Interviewer: What chemical problem does this site pose?

Designer: The target, a NUDIX hydrolase from Hyphomicrobiales, presents a greasy helix beside arginine-rich loops, so a binder faces both oily and charged surfaces. Every structure and change in binding here is computed, not measured.

Interviewer: The target sequence is: MNLITLSHSPLGRLTSIFGLMLRRPPRRQVAALCYRRRGSELEVLLITSRDTRRWIIPKGWPGARRSARKQAAREAFEEAGIRGAVARHPLGEYRSHKGLGRGFKVRTSVTVFPLRAEDQARDFPERGERDLAWMPLREAASRCGEPGLAAILGSREIESLLMAG

The starting minibinder, with two helices joined by a loop, is: PPPTLEEVEALAAEFSRQFQQALQEMQQRQAERAEQAAREDPEDNSEEEREWRAAFLQDEYEHLAEARQWMLATVEQLLRQAQ

This is the structural model for those sequences.
């Protein structure tokens, strides 16, 4: 039996399925909660997701060559153009889902790092692919499209958690 | 028609090759993470970062374990069909 014959048979489909199972994305993501001070209030940045257009924060899968916090900062730049100081410690974690296409989703756990925004680049990798909006914390909690993230944004401790990093 | 024993054995060999490749790639990624952690500033190698990496590694092992269990069950079922 050669591999070409297997690839065109029902058994060949099983090797393709197994390959997809082995290449499933990680269950953990990292995210940046970008914040800035505007007068007496803190504002945070929300962005729209590509597939469902829900309001979320910059997030993605970690790479092998960066710490979790540095990957979160990279996502903030790549998805929203944000540069700044990412906190050493995460402020929390929430459950979410990541689309795999064709309607399939996987559950993920998202670790959230505060990031003090210092600059917002005009040109960045995903420019034009998402809507971006700065808003006060309470508005962000109400508009957020992910229940777990909304709970973090609406917590009584959120301002101290943002500033503790 | 049911698969032949030879076909099931060839499939099992291919599954084993794919699994070993995935395991080796996972081990290489974990070695790269450990190397990166050793080079980073203390703030990037905090207890929280180490715990996050450990949980991430555990998830990768569980992912491979799930795939392996599927592989073994699938081969077992096909062997029964071939007999």
């Amino acid at each position: 039996m050669n591999l070409i014959t297997l690839s065109h048979s029902p058994l060949g489909r099983l090797t393709s399925i197994f390959g997809l199972m082995l290449r499933r994305p990680p269950r953990r993501q990292v995210a940046a909660l970008c914040y800035r001070r505007r007068g007496s209030e803190l504002e945070v940045l929300l962005i729209t997701s590509r597939d469902t257009r829900r309001w979320i924060i910059p997030k993605g899968w970690p790479g092998a060559r960066r710490s979790a916090r540095k990957q979160a900062a990279r996502e903030a730049f790549e998805e929203a153009g944000i540069r700044g100081a990412v906190a050493r410690h995460p402020l929390g974690e929430y459950r979410s889902h990541k689309g795999l296409g064709r309607g399939f989703k996987v559950r993920t756990s998202v670790t959230v790092f505060p990031l003090r925004a210092e600059d917002q680049a005009r040109d960045f990798p995903e420019r034009g692919e998402r809507d971006l909006a700065w808003m006060p914390l309470r508005e962000a909690a109400s508009r957020c499209g992910e229940p777990g993230l909304a709970a973090i944004l609406g917590s009584r401790e959120i301002e101290s958690l943002l500033m503790a990093g | 028609p049911p698969p032949t024993l030879e076909e099931v054995e060839a499939l099992a060999a291919e599954f084993s090759r794919q699994f070993q490749q995935a395991l080796q790639e996972m081990q290489q990624r974990q070695a790269e993470r450990a190397e990166q952690a050793a080079r980073e500033d203390p703030e990037d190698n905090s207890e929280e970062e180490r715990e996050w990496r450990a949980a991430f590694l555990q998830d990768e092992y569980e992912h491979l374990a799930e795939a392996r269990q599927w592989m073994l069950a699938t081969v077992e079922q096909l062997l029964r069909q071939a007999q």

Briefly, what do E43D and E49K do to binding?

Designer: They sharply impair predicted binding. Binder Glu49, on the second helix, hydrogen-bonds to the backbone of target Ala68 and Arg69. Lysine loses those bonds and probably meets repulsion in this basic region. Loop residue 43 also leaves target Arg88, so the blame is unresolved. The start remains the working design.

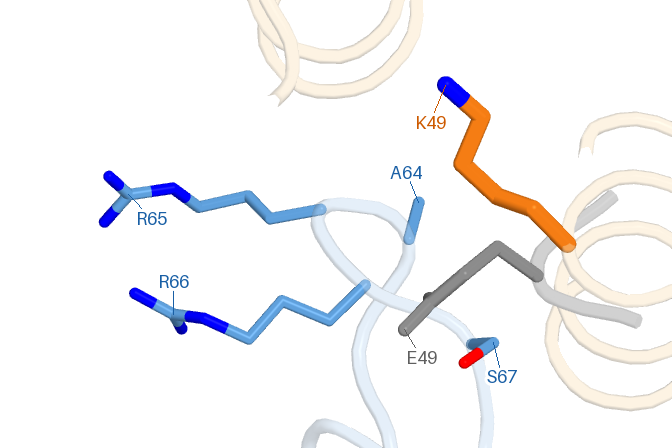
E49K near target Ala64 through Ser67, with the old binder overlaid on the new pose (old side chain gray, new orange, target residues blue). Here and below, any dashes link polar atoms that lie close in one sampled model; some don't hold up in repeat predictions, and the text doesn't count them.

Interviewer: Do F15W, E32Q and E40H make the binder stick better?

Designer: No, the prediction is far worse. On the binder's first helix, Phe15 had nestled against target Leu14, Thr15 and Phe18, and Glu32 had paired with target Arg65, while loop residue Glu40 made little contact. The variant cannot be placed reliably, so the cause is uncertain.

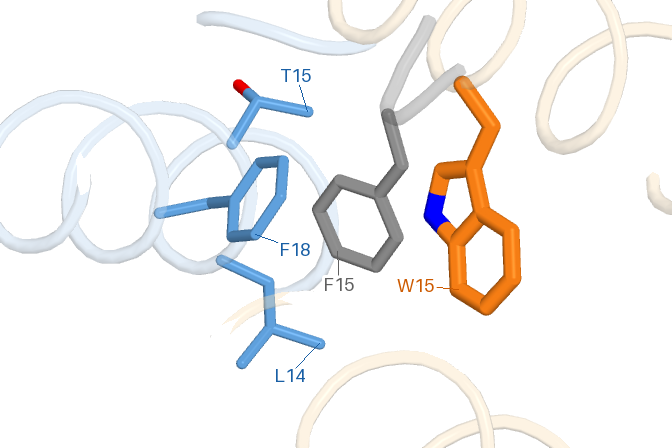
F15W overlaid on the earlier pose, beside target Leu14, Thr15 and Phe18.

Interviewer: Pick the word for R33Y with E48W: stronger or weaker?

Designer: Stronger, as modelled. On the second helix, binder Glu48 offered a hydrogen bond to target His89. Tryptophan instead spreads across target Ala68, His89, Pro90, Thr111 and Phe113. That burial probably helps, though Tyr33, still against target Ala64, may contribute by removing a positive charge. Both substitutions enter the working design.

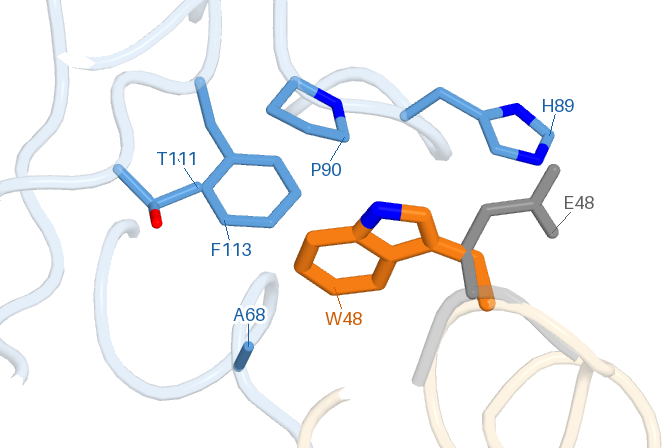
E48W with target Ala68, His89, Pro90, Thr111 and Phe113.

Interviewer: Do E6L, F15E and Q18W weaken or strengthen binding?

Designer: They greatly weaken it in the prediction. Along the binder's first helix, Glu15 keeps target Phe18 but loses Leu14 and Thr15, plausibly because a charge suits that greasy surface poorly. Trp18 trades a hydrogen bond to target Gly19 for packing toward Leu22 and Arg23. Position 6 makes no lasting contact either way.

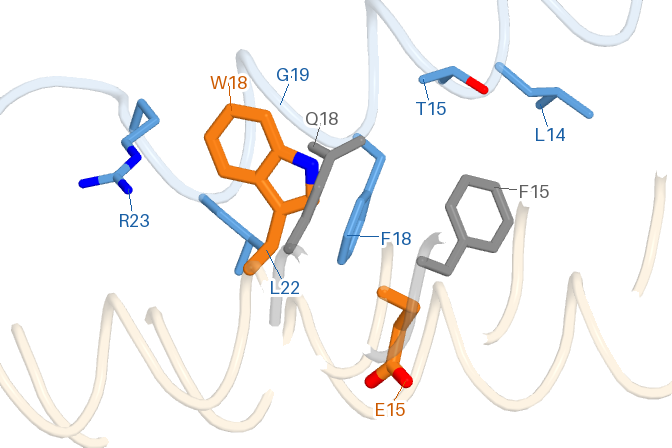
Q18W and F15E with target Leu14, Thr15, Phe18, Gly19, Leu22 and Arg23.

Interviewer: Is binding lower or higher after E32D, Y33H and P42L?

Designer: Neither; computed binding is essentially the same. Binder Asp32 gains a salt bridge to target Arg65, His33 rests on target Ala64 as tyrosine does, and loop position 42 stays clear. The added bridge brings no net benefit, and the working design stands.

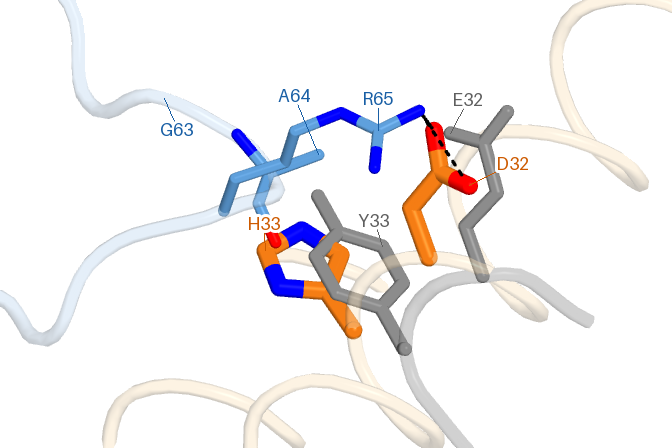
Y33H and E32D beside target Gly63, Ala64 and Arg65.

Interviewer: Briefly, what about W48F, E49A and H63D?

Designer: They impair predicted binding. The binder's smaller Phe48 reaches only target Pro90 and Phe113, and Ala49 cannot make glutamate's backbone bonds. Further along the second helix, Asp63 replaces histidine's packing with salt bridges to target Arg24 and Arg27, which apparently cannot compensate.

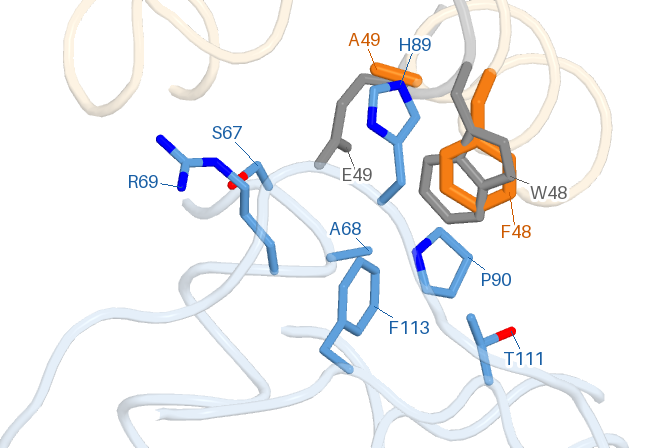
W48F and E49A with target Ser67 through Arg69, His89, Pro90, Thr111 and Phe113.

Interviewer: Would L11S and E49S give a tighter hold?

Designer: No, the modelled hold is worse. On the first helix, binder Leu11 lies against the target's Leu11 and Thr15, where serine hardly reaches. Binder Ser49 looks too short to bond with the backbone of target Ala68 and Arg69. Either loss could matter.

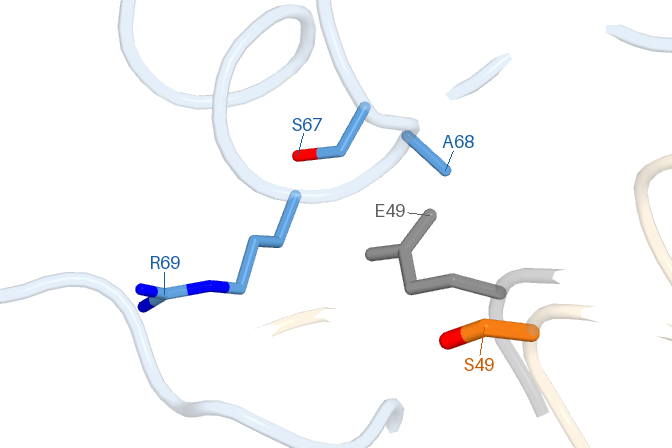
E49S near target Ser67, Ala68 and Arg69.

Interviewer: Stronger or weaker with H63Y, T74I and L78H?

Designer: Neither; the predictions are about equal. Binder Tyr63 gives up histidine's hydrogen bond to target Arg27 but bonds with Arg24 and the Pro25 backbone, perhaps an even trade. Near the second helix's end, position 74 still grazes target Leu14 and position 78 still meets target Leu11.

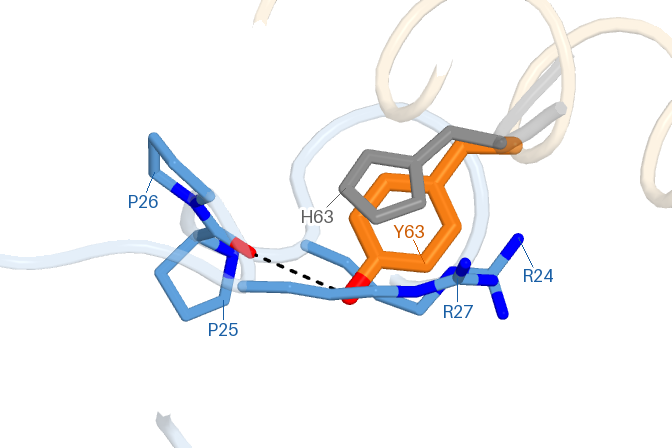
H63Y with target Arg24 through Arg27.

Interviewer: Do A10K and F15L weaken or strengthen binding?

Designer: Neither; predicted binding is steady. Binder Leu15 loses target Leu14 but keeps Thr15 and Phe18, suggesting that a smaller hydrophobic side chain suffices. On the same helix, Lys10 gives up only a faint touch on target Met1.

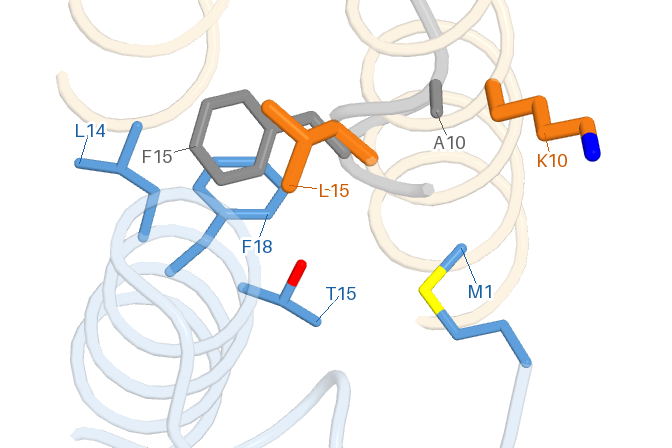
F15L and A10K with target Met1, Leu14, Thr15 and Phe18.

Interviewer: Lower or higher after L11Q, Y33F and E49M?

Designer: Computed binding is much lower. Binder Met49 touches target Ala68 but has no carboxylate to accept backbone hydrogen bonds. Binder Gln11 keeps target Leu11 and bonds to Thr15, while Phe33 stays on target Ala64. I suspect position 49, since every replacement so far accompanies a decline, but none comes alone.

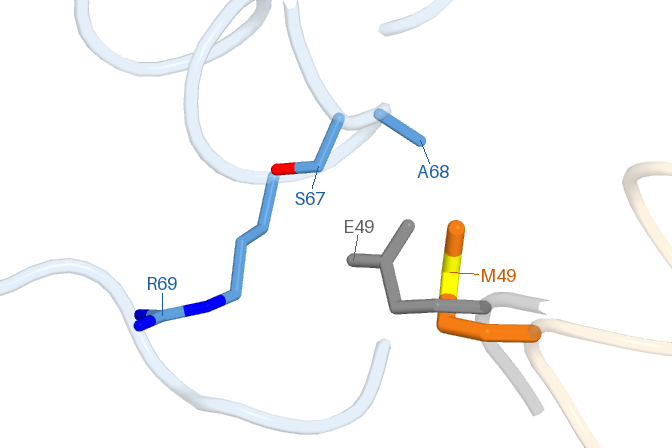
E49M beside target Ser67, Ala68 and Arg69.

Interviewer: In short, what do E14Q and D59M do?

Designer: They impair modelled binding. Binder Asp59, midway along the second helix, forms a salt bridge with target Arg28. Methionine leans on target Pro26 and Arg28 but offers no charge, a likely cost. On the first helix, Gln14 also loses target Leu3 while keeping Thr15.

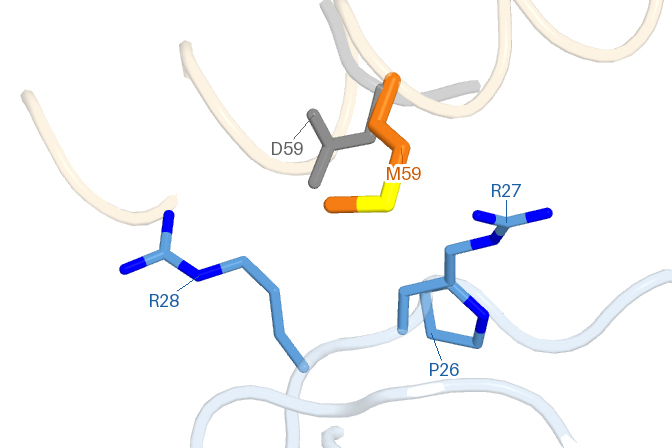
D59M with target Pro26, Arg27 and Arg28.

Interviewer: Does the binder stick better with D44G and A67V?

Designer: No, it is predicted to bind far worse. In the binder's loop, Asp44 hydrogen-bonds to target Ser67 and pairs with Arg69 and Lys70. Glycine loses all of this and may loosen the loop. On the second helix, Val67 adds target Phe18 to alanine's contacts with Met21 and Leu22, though it could also crowd them.

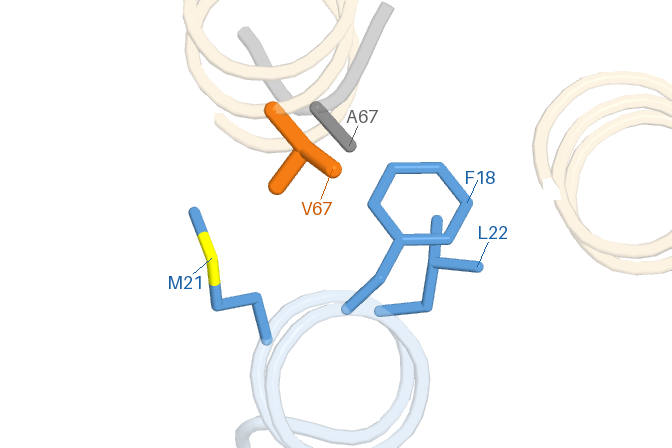
A67V against target Phe18, Met21 and Leu22.

Interviewer: Which word fits E7D with A10V, stronger or weaker?

Designer: Neither; they are predicted to leave binding about equal. Early in the binder's first helix, Asp7 keeps target Leu11 but loses Met1, and Val10 merely brushes target Met1 and Leu6. This edge seems tolerant.

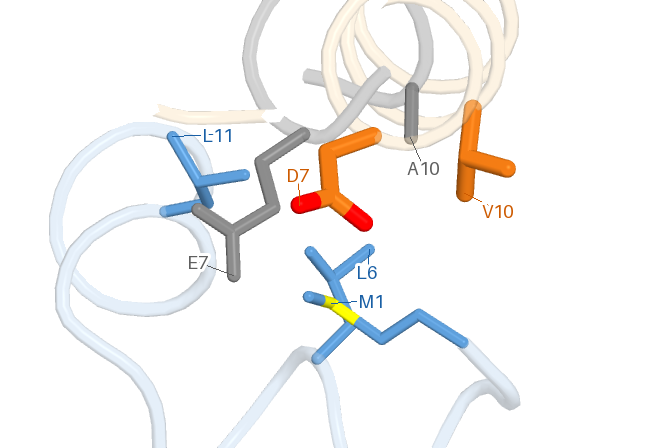
E7D and A10V near target Met1, Leu6 and Leu11.

Interviewer: Do D59N and E66M weaken or strengthen the interaction?

Designer: They weaken it greatly in the model. Binder Asn59 loses the salt bridge to target Arg28, and Met66, further along that helix, loses glutamate's bridges to target Arg24 and Arg27. Binder Glu62 releases target Arg27 too. Removing both acids probably leaves this arginine cluster poorly compensated.

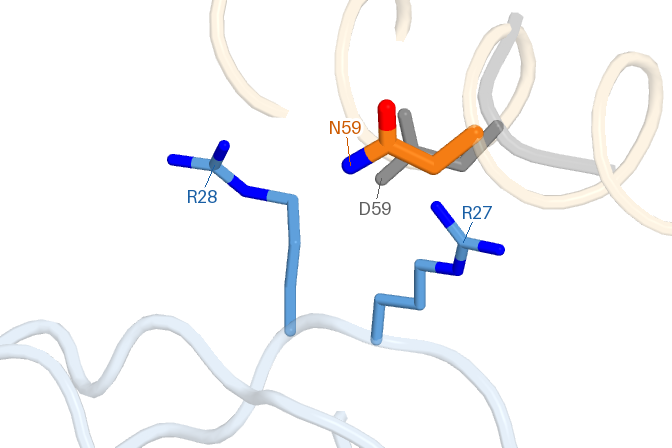
D59N beside target Arg27 and Arg28.

Interviewer: Is binding lower or higher after A10I, F15M and F56M?

Designer: Essentially the same, by prediction. Binder Met15 preserves phenylalanine's contacts, and Ile10 now reaches target Met1. On the second helix, Met56 keeps target Pro26 and Pro62 and adds Arg28. Flexible hydrophobic chains seem adequate replacements for these rings.

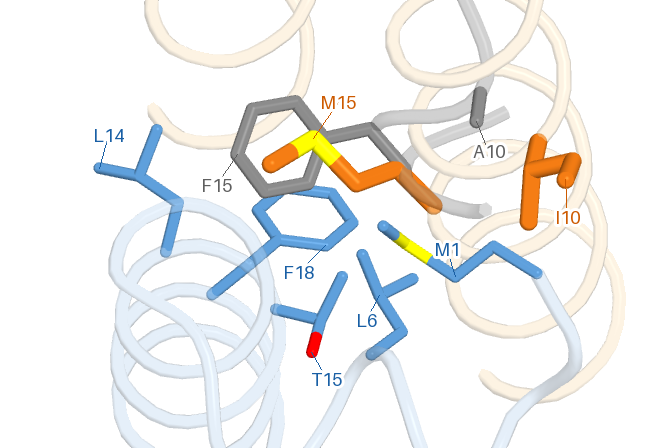
F15M and A10I with target Met1, Leu6, Leu14, Thr15 and Phe18.

Interviewer: Briefly, F15M, W52E and E76D?

Designer: They severely impair predicted binding. Binder Trp52, on the second helix, covers target Arg28, Val30, Pro62 and Ala68, whereas glutamate offers just a salt bridge to Arg28. Since Met15 is tolerated in the previous step and binder position 76 stays off the target, lost tryptophan packing is the likeliest cause.

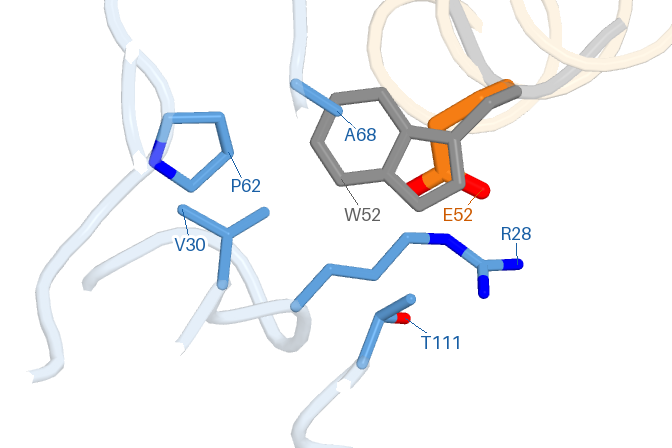
W52E with target Arg28, Val30, Pro62, Ala68 and Thr111.

Interviewer: Do E32M, E43D and E66S improve the grip?

Designer: No, computed binding stays roughly where it is. Binder Met32 settles on target Ala64 and Arg65, Asp43 switches its salt bridge from target Arg69 to Arg88, and Ser66 abandons target Arg24 and Arg27. Unless gains mask that loss, Glu66 is dispensable while Asp59 remains.

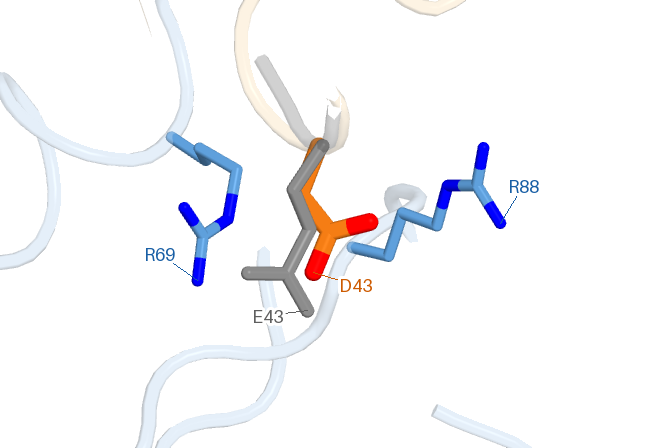
E43D with target Arg69 and Arg88.

Interviewer: Stronger or weaker with F56V, L57N and H63N?

Designer: Stronger, in the prediction. Binder Asn63 keeps histidine's hydrogen bond to target Arg27 and adds bonds to the backbone of Arg24 and Pro25. Val56 still touches target Pro26 and Pro62, position 57 stays out of contact, and binder Arg53 now bonds to the backbone of target Gly63 and Arg66. Asparagine's compact amide may suit this loop, but tyrosine made similar bonds without a gain, so the credit stays with the group. All three enter the working design.

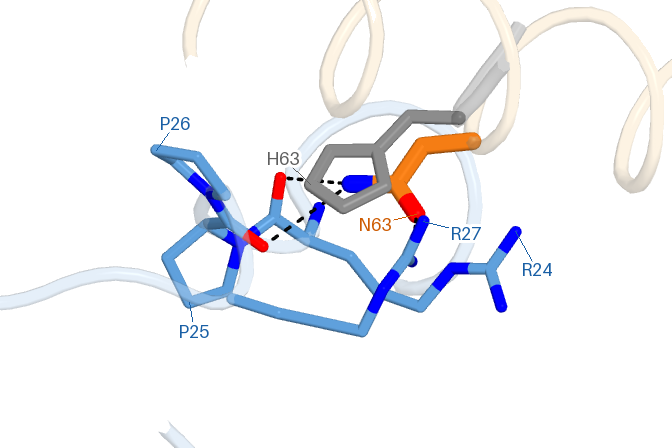
H63N with target Arg24 through Arg27.

Interviewer: Which design is best overall?

Designer: That one, carrying R33Y, E48W, F56V, L57N and H63N. It is predicted to bind far better than the start, with a confidently modelled interface.

Its sequence is: PPPTLEEVEALAAEFSRQFQQALQEMQQRQAEYAEQAAREDPEDNSEWEREWRAAVNQDEYENLAEARQWMLATVEQLLRQAQ

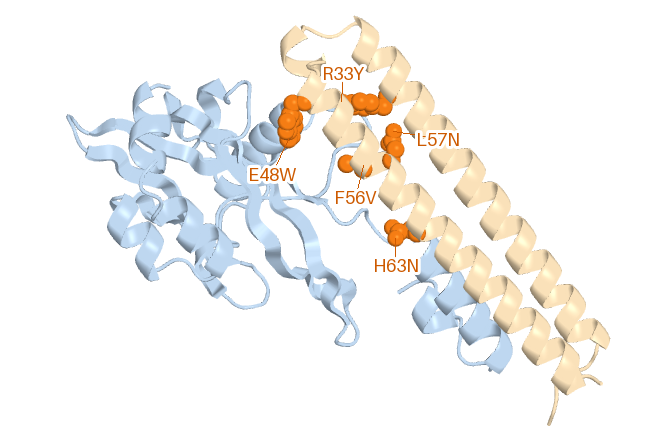
The final complex, target pale blue and binder pale orange, with side chains that differ from the start as orange spheres.

Interviewer: What does this target want from a binder?

Designer: The predictions favor large aromatics at binder positions 48 and 52, with Trp48 on target Pro90 and Phe113, and Trp52 on Val30 and Pro62. The target's greasy helix around Phe18 suits a hydrophobic position 15, whether phenylalanine, leucine or methionine, alongside binder Phe19, Trp70 and Met71, which are never varied.

They also favor well-placed binder acids: Asp44 for target Arg69 and Lys70, Glu49 for the backbone of target Ala68 and Arg69, and Asp59 for target Arg28. At binder position 63, asparagine's hydrogen bonds to the target's Arg24 loop belong to the best combination, while positions 7, 10 and 32 look permissive.

Because substitutions come in groups, these assignments are inferences. On that basis, the predictions argue against removing those three acids, shrinking the two tryptophans, or putting charge into the hydrophobic contacts at 15 and 52.